Substitutions in an antibody Fv against bacterial ribosomal protein uS17

The starting design was an antibody Fv that sat against strands and adjoining loops of bacterial small ribosomal subunit protein uS17, mainly through its heavy chain. All structures and binding effects described here were computed, and experiments might show something different.

Target sequence: MKNENNKKIGDEVRRSAGNKRVLFGVVVSDKMKNTVVVEVNRLVKHPKYQKYFRVTKRYKADNPGNTKKVGDKVEMEECRPISKDKKFRITNS

Starting design, numbered sequentially along each chain: VH: EVQLVQSGAEVKKPGASVKVSCKASGYRFLLFNMHWVRQAPGQGLEWIGGIDPLYRTTKYRRKFQGRVTMTADTSTSTVYMELSSLRSEDTAVYYCTRTLRPSPNSGLGYWGQGTLVTVSS VL: DVQVTQSPSSLSASVGDRVTITCRSSQSLLDSNGKNSLSWYLHKPGKAPQLLIYGASTRLSGVPDRFSGSGSGTDFTLTISSLQPEDFATYYCLQSLNGTPTFGQGTKVEIK

Here is the predicted structure of the unmutated complex.
Amino acid sequence: MKNENNKKIGDEVRRSAGNKRVLFGVVVSDKMKNTVVVEVNRLVKHPKYQKYFRVTKRYKADNPGNTKKVGDKVEMEECRPISKDKKFRITNS
Amino acid sequence: EVQLVQSGAEVKKPGASVKVSCKASGYRFLLFNMHWVRQAPGQGLEWIGGIDPLYRTTKYRRKFQGRVTMTADTSTSTVYMELSSLRSEDTAVYYCTRTLRPSPNSGLGYWGQGTLVTVSS
Amino acid sequence: DVQVTQSPSSLSASVGDRVTITCRSSQSLLDSNGKNSLSWYLHKPGKAPQLLIYGASTRLSGVPDRFSGSGSGTDFTLTISSLQPEDFATYYCLQSLNGTPTFGQGTKVEIK
């Protein structure tokens, strides 16, 4: 088994200290107070048809001070739930 | 510190291709877009195109569409620009340059040292 | 496609003079967040371009305060309030709306 550089299929890009998921995406909504919606896209190869397709997933992330706006690229880290649907925080200033 | 280190000068004949590399360090590679800008002798600065290394999507100036390919290697934090069907008019210094901020509209804040590409018969 | 035009193409000035350079865009450079996607660069032969002003009017840290930018929408100005010997260079404006930059043609500032 030679998977030491194995990149997991899905929304994983890299892991931070403590093995938390770190995702990169683009802000698609900034209308909520202290919260942005971040869209994460990746290309995955369908194992059966050997064609690439885009997988899109959206996450709510904590945006203290409302500093991130629609169109901004962001780095976010998985954290303890801040609210029911908000389990990420923005880590780039 | 943010650094953009480009590959060395190249001499090419008309009709050949050139591939210039730009190795980035000192920042989160996926968070910023990278662009290529050139200056031919006696001319102004000219945008060639840009790449979003996160999604590997590209935008090219129309006059270069079909002759330029930009790629990114996230494992080495390196961006490449390949220009094909070279002509003498493509003789220029080529710069890689990173956006100032993660916002794509933020301007071009950091620049590589430049790579001279000379196209001569 | 967004085009930007600088004026003048070149100028001669003495140390201490006030210099103004204008940049006019074919369409508004205000982005969806109300920020102007316009920046100014200094370029000397043999060196990479240097960012001076971004967002039309914000001076990059370390840039002398004699450099100022103004304007919004389609009309923009770079002002050097008191020209110094090291300021002879070619200056460029850059629009970066929609992440597709376009440079002006440049303004060569010659000292004396």
């Amino acid at each position: 088994m030679k998977n030491e550089n194995n990149k997991k299929i899905g929304d994983e890009v890299r892991r931070s200290a403590g093995n938390k998921r770190v995702l990169f995406g683009v802000v698609v909504s900034d209308k909520m107070k202290n919260t942005v919606v971040v869209e994460v896209n990746r290309l995955v190869k369908h194992p059966k048809y050997q064609k690439y397709f885009r997988v899109t997933k959206r996450y709510k992330a904590d945006n203290p001070g409302n500093t991130k706006k629609v169109g901004d690229k962001v780095e976010m880290e998985e954290c303890r739930p801040i609210s029911k649907d908000k389990k990420f925080r923005i880590t780039n200033s | 510190e943010v650094q953009l280190v480009q590959s060395g000068a190249e001499v090419k004949k008309p009709g050949a291709s050139v591939k210039v590399s730009c190795k980035a360090s000192g920042y989160r590679f996926l968070l910023f877009n990278m662009h290529w800008v050139r200056q031919a002798p006696g001319q102004g600065l000219e945008w060639i195109g840009g790449i979003d290394p996160l999604y590997r999507t590209t935008k090219y100036r129309r006059k270069f569409q079909g002759r330029v390919t930009m790629t990114a290697d996230t494992s080495t934090s390196t961006v490449y620009m390949e220009l094909s069907s070279l002509r003498s008019e493509d003789t220029a210094v080529y710069y890689c340059t990173r956006t100032l901020r993660p916002s794509p509209n933020s301007g071009l804040g950091y620049w590589g040292q430049g790579t001279l590409v000379t196209v001569s018969s | 496609d967004v085009q930007v035009t600088q004026s003048p193409s070149s100028l001669s000035a003495s140390v201490g003079d006030r210099v103004t350079i204008t940049c006019r865009s074919s369409q508004s450079l205000l982005d969806s967040n109300g920020k102007n996607s316009l920046s100014w660069y200094l370029h000397k032969p043999g060196k990479a371009p240097q960012l001076l002003i971004y967002g039309a009017s914000t001076r990059l840290s370390g840039v002398p305060d004699r450099f100022s930018g103004s304007g919004s929408g389609t009309d923009f100005t770079l002002t050097i309030s008191s020209l110094q010997p090291e300021d002879f260079a070619t200056y460029y404006c850059l629009q970066s709306l929609n992440g597709t930059p376009t440079f002006g043609q440049g303004t060569k500032v010659e000292i004396k």

Target Lys73 lay at the centre of the site. It formed a salt bridge with heavy Asp52 and hydrogen bonds with heavy Asn33 and the backbone of heavy Leu30, while heavy Leu31, Leu54 and Pro102 packed around it. Those leucines also covered target Phe24. Further out, heavy Arg28 paired with target Glu75, heavy Tyr55 rested on target Val26 and Asn41, and light Asn33 met target Lys69.

The first mutant, heavy Gly107Pro in CDR-H3, was predicted to strengthen binding and became the incumbent, the design to beat. Neither residue held a steady target contact, but the pose shifted: heavy Pro102 gained a backbone-to-backbone hydrogen bond with target Lys73, heavy Pro104 reached target Gly71, and heavy Tyr55 lost a hydrogen bond to the backbone of target Glu39. Proline may have helped by restraining the loop.

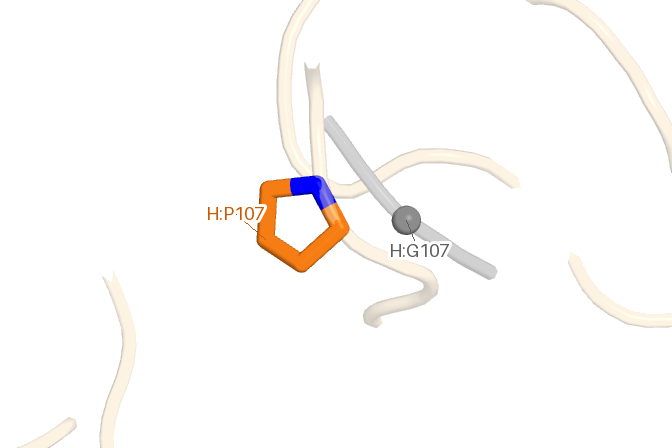
Heavy Gly107Pro, with the old residue gray and the new orange; target residues, blue in close-ups, are too distant to appear. Only one of the repeated predictions is pictured each time, with dashes for its possible hydrogen bonds; the text follows the consensus of the predictions, so the two can differ.

Heavy Tyr55Leu in CDR-H2 gave higher predicted affinity and was carried forward. As the pose shifted, leucine kept the contact with target Val26 and let go of Asn41. A smaller aliphatic side chain plausibly fitted the nonpolar valine more easily than the ring had.

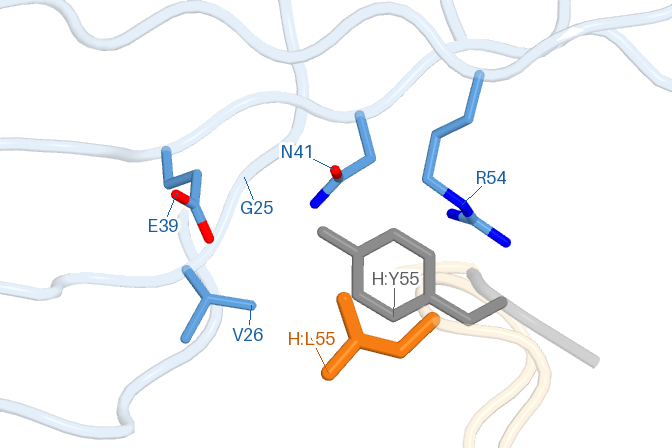
Heavy Tyr55Leu beside target Val26, Glu39 and Asn41.

Combining heavy Asn33Thr and Ser103Lys with light Ser37Ala and Asn98Gly produced a better predicted binder, which became the incumbent. In CDR-H3, lysine replaced serine's hydrogen bond to target Asp72 with a salt bridge. Heavy Thr33 preserved the hydrogen bond to target Lys73, although heavy Leu30 lost its own. Neither light position had a steady contact before or after. The new charge pair was a plausible contributor, but no substitution was tested alone.

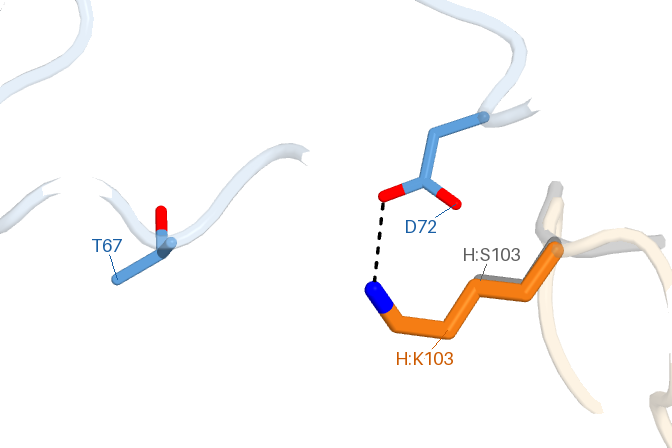
Heavy Ser103Lys with target Thr67 and Asp72.

With heavy Arg28Lys, Phe32Asp, Leu54Phe and Pro104Ser, predicted affinity was far lower. No reliable pose emerged, so the new contacts were unknown. In the incumbent, heavy Arg28 and Leu54 both lay against target Phe24, heavy Pro104 met target Gly71, and heavy Phe32 grazed target Lys73. Disturbing several of these together may have undone the fit.

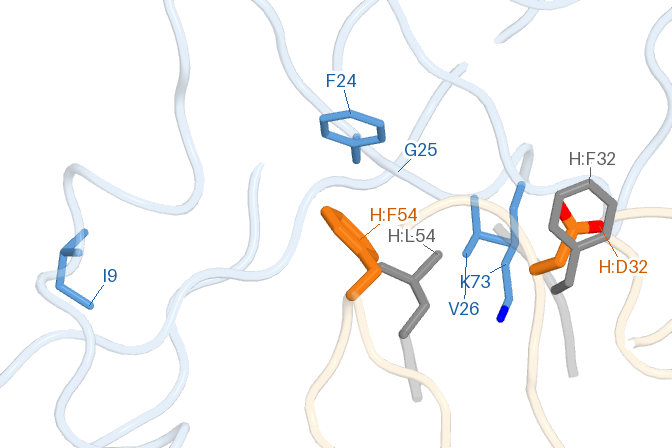
Heavy Leu54Phe and Phe32Asp with target Phe24, Gly25 and Lys73.

Heavy Leu55Met left predicted affinity about the same, and leucine stayed. Methionine covered target Val26 as leucine had, suggesting that a flexible nonpolar side chain of similar size could do the same job.

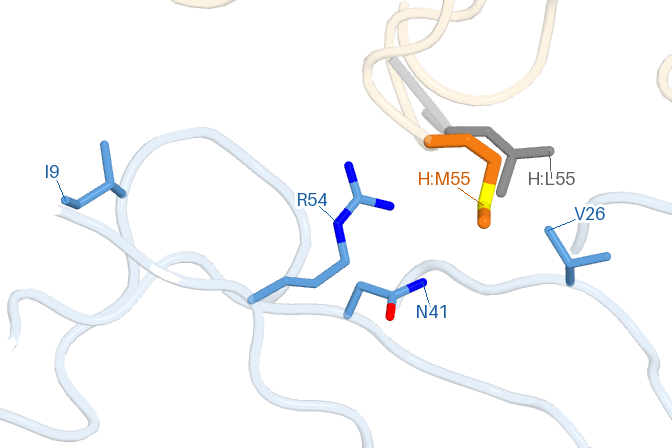
Heavy Leu55Met near target Val26 and Asn41.

The mutant carrying heavy Leu30Asn, Thr33Val, Leu55Pro and Arg56Phe was a poorer predicted binder. Valine, lacking threonine's hydroxyl, lost the hydrogen bond to target Lys73. Proline touched target Asn41 instead of Val26, and phenylalanine only brushed target Leu43, where arginine had packed. In the shifted pose, heavy Asn30 still met target Phe24, but heavy Leu54 lost its packing against target Gly25 and Lys73. New backbone hydrogen bonds to that lysine apparently did not compensate.

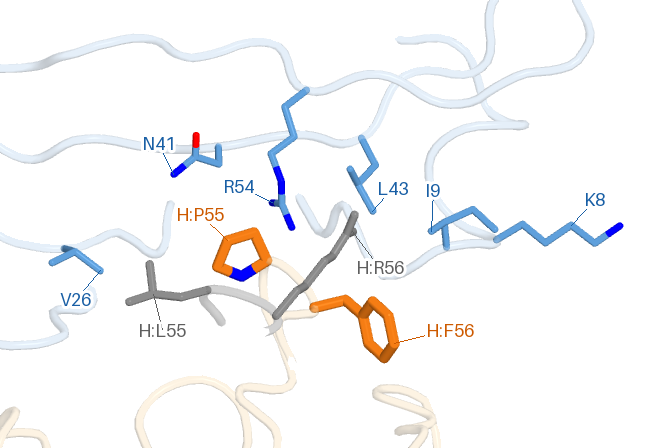
Heavy Arg56Phe and Leu55Pro with target Val26, Asn41, Leu43 and Arg54.

Heavy Leu55Trp was predicted to weaken binding. Tryptophan reached target Asn41 as well as Val26, much as the original tyrosine had. Meanwhile heavy Arg28 came away from target Phe24, and heavy Arg56 from target Leu43. The bulky ring seemed to gain its contact at the expense of packing elsewhere.

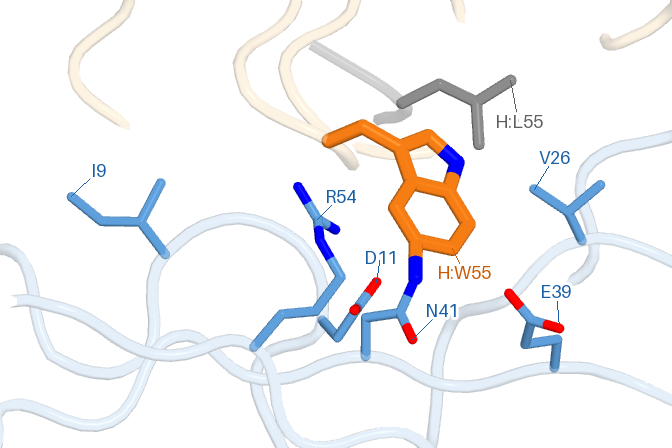
Heavy Leu55Trp beside target Val26, Glu39 and Asn41.

Heavy Leu30Phe, Pro53Ile and Leu55Phe, together with light Asn33Glu, lowered predicted affinity. Heavy Phe30 extended beyond target Phe24 to Ile9 and Glu12, heavy Phe55 stayed on target Val26, and heavy position 53 remained without a steady contact. In CDR-L1, glutamate sat more closely against target Lys69 but brought negative charge near target Asp72. That repulsion, or another ring at heavy position 55, could have outweighed the added packing.

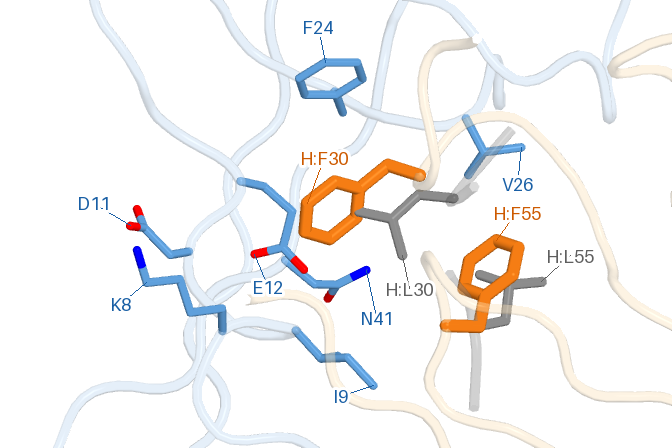
Heavy Leu30Phe and Leu55Phe with target Ile9, Glu12, Phe24 and Val26.

Introducing heavy Phe32Tyr, Thr33Asn, Leu55Tyr and Arg101Leu also made a poorer predicted binder. Contacts at heavy positions 32 and 33 were unchanged, and heavy position 101 still had no steady partner. Heavy Tyr55 regained target Asn41 while heavy Arg56 lost target Leu43. This echoed the tryptophan mutant, though the other substitutions could have contributed.

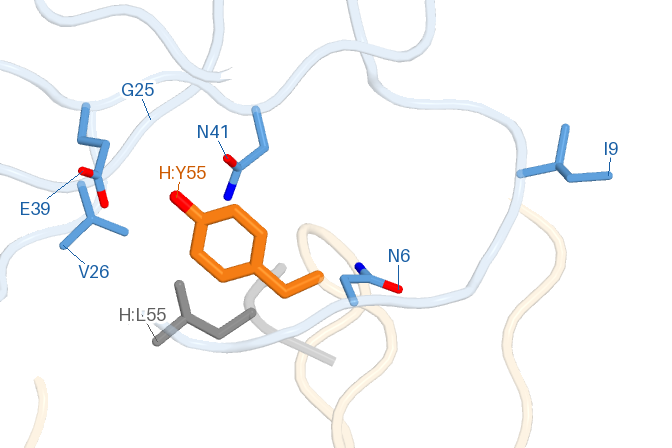
Heavy Leu55Tyr near target Val26, Glu39 and Asn41.

Heavy Arg28Ile, Asp52Glu, Arg56Asp and Pro102Tyr were together predicted to weaken binding greatly. Isoleucine kept target Phe24 but could not form the salt bridge to Glu75, and heavy Asp56 lost touch with the target. Heavy Glu52 still paired with target Lys73, and heavy Tyr102 added packing and hydrogen bonds at target Lys68 and Ser93. Broader contact by CDR-H3 did not rescue the combination, perhaps because the lost interactions mattered more.

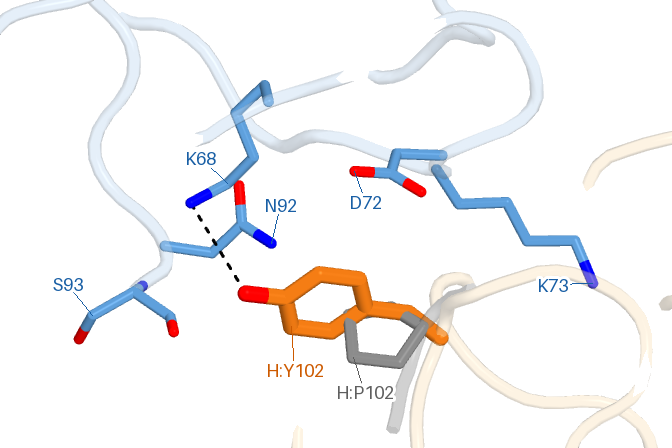
Heavy Pro102Tyr among target Lys68, Asp72, Lys73 and Ser93.

On its own, heavy Asp52Gly in CDR-H2 gave far lower predicted affinity. The Fv could no longer be placed with confidence. Glycine removed the carboxylate that had paired with target Lys73, suggesting that this salt bridge anchored the interface, although a more flexible loop might also have played a part.

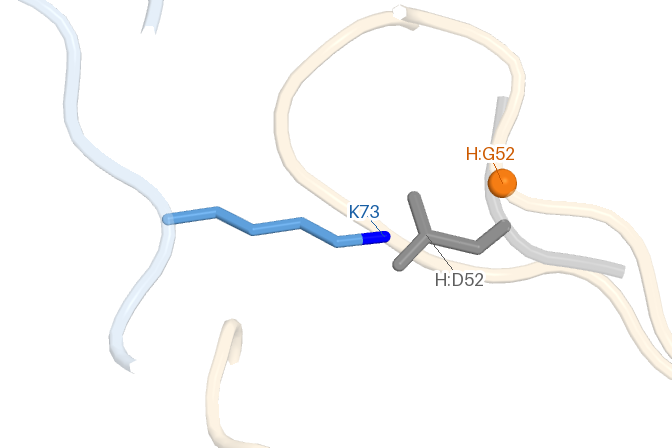
Heavy Asp52Gly with target Lys73.

Heavy Leu31Arg in CDR-H1 yielded a far poorer predicted binder, again with no dependable pose. Leucine had nestled among target Phe24, Lys73, Val74, Glu75 and Asn92. A long, positively charged side chain probably suited neither that close packing nor the neighbouring lysine.

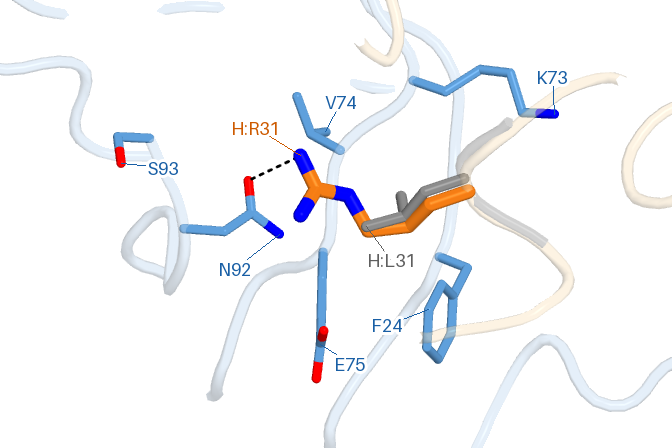
Heavy Leu31Arg among target Phe24, Lys73, Val74, Glu75 and Asn92.

After heavy Arg56Trp in CDR-H2, predicted affinity was essentially unchanged, and the incumbent stood. Tryptophan kept target Leu43, added Lys2 and Ile9 in a shifted pose, and removed a positive charge from beside target Arg54. The contacts did not explain why these apparent gains brought no benefit.

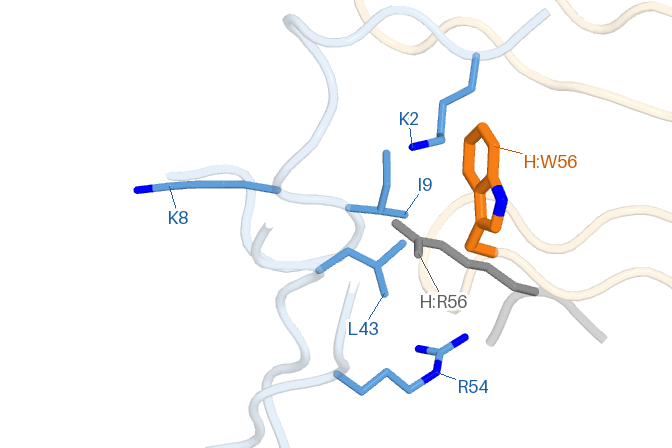
Heavy Arg56Trp with target Lys2, Ile9, Leu43 and Arg54.

A mutant with heavy Arg28Lys, Phe32Pro, Thr33Ala and Leu54Asp had lower predicted affinity. Lysine retained the salt bridge to target Glu75 but left Phe24. At target Lys73, proline lost a glancing contact and alanine a hydrogen bond. Aspartate gained a salt bridge there while giving up target Phe24 and Gly25, and the shifted CDR-H2 also lost target Val26 and Leu43. An extra charge pair seemed a poor trade for so much nonpolar packing.

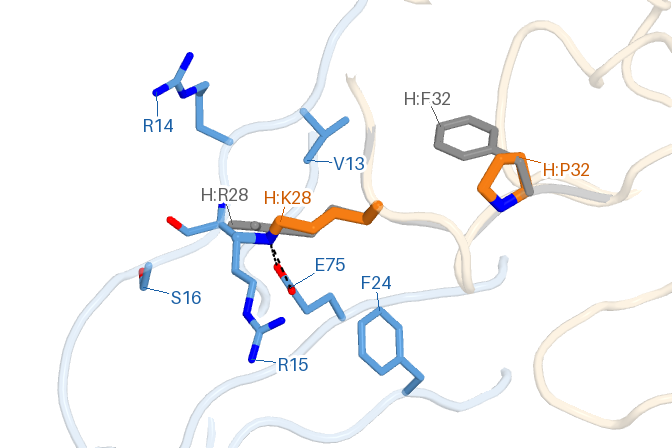
Heavy Arg28Lys and Phe32Pro near target Arg14, Phe24 and Glu75, with the old binder overlaid on the new pose.

The combination of heavy Leu31Gln, Pro53Ile, Leu55Ile and Lys103Ser was predicted to weaken binding sharply, and its pose was too uncertain to interpret. It made the closely packed heavy Leu31 polar and removed the charged partner of target Asp72. Either could have hurt, as could the isoleucines in CDR-H2.

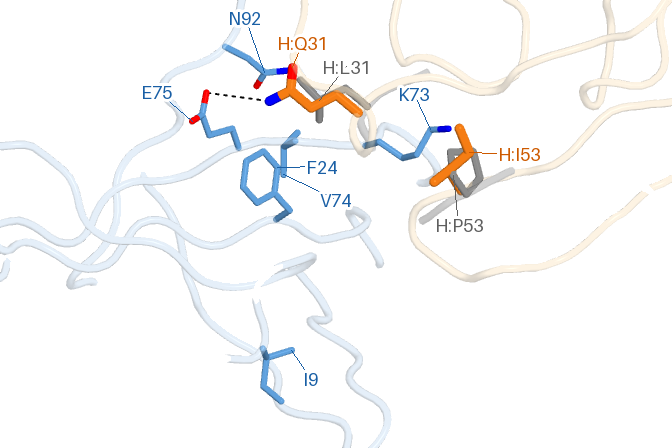
Heavy Leu31Gln and Pro53Ile with target Phe24, Lys73, Val74 and Glu75.

The best design overall was the third mutant, which had accumulated heavy Asn33Thr, Tyr55Leu, Ser103Lys and Gly107Pro with light Ser37Ala and Asn98Gly. Its predicted affinity was far higher than that of the starting design, and its interface was modelled with moderate confidence.

Final design: VH: EVQLVQSGAEVKKPGASVKVSCKASGYRFLLFTMHWVRQAPGQGLEWIGGIDPLLRTTKYRRKFQGRVTMTADTSTSTVYMELSSLRSEDTAVYYCTRTLRPKPNSPLGYWGQGTLVTVSS VL: DVQVTQSPSSLSASVGDRVTITCRSSQSLLDSNGKNALSWYLHKPGKAPQLLIYGASTRLSGVPDRFSGSGSGTDFTLTISSLQPEDFATYYCLQSLGGTPTFGQGTKVEIK

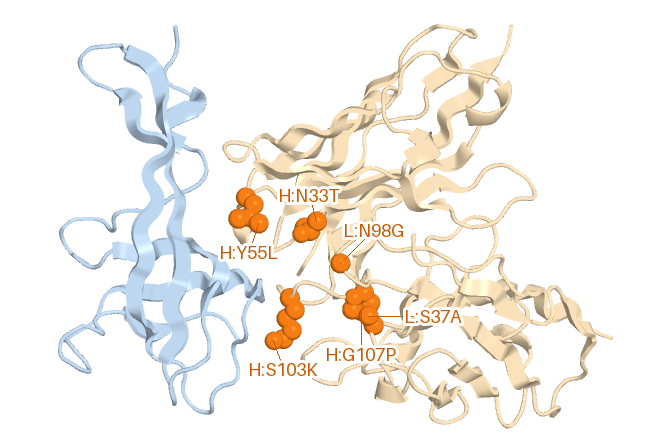
The final complex, with the target pale blue, the binder pale orange and side chains that differ from the start as orange spheres.

For this target, the predictions favored a binder that surrounded target Lys73 and covered the nonpolar surface at Phe24 and Val26. The clearest preferences were for a nonpolar leucine at heavy position 31 and an acid at heavy 52. Single substitutions also supported a medium-sized nonpolar side chain, leucine or methionine, at heavy 55, and proline at heavy 107. Evidence from combinations, which was less certain, favored heavy Arg28 and Lys103 opposite target Glu75 and Asp72, a hydrogen-bonding side chain at heavy 33, and leucine at heavy 54. Heavy 56 accepted either arginine or tryptophan. The predictions argued against putting a positive charge at heavy 31, removing the acid at heavy 52, placing aromatic rings at heavy 55, or giving up central interactions for new contacts at the edge.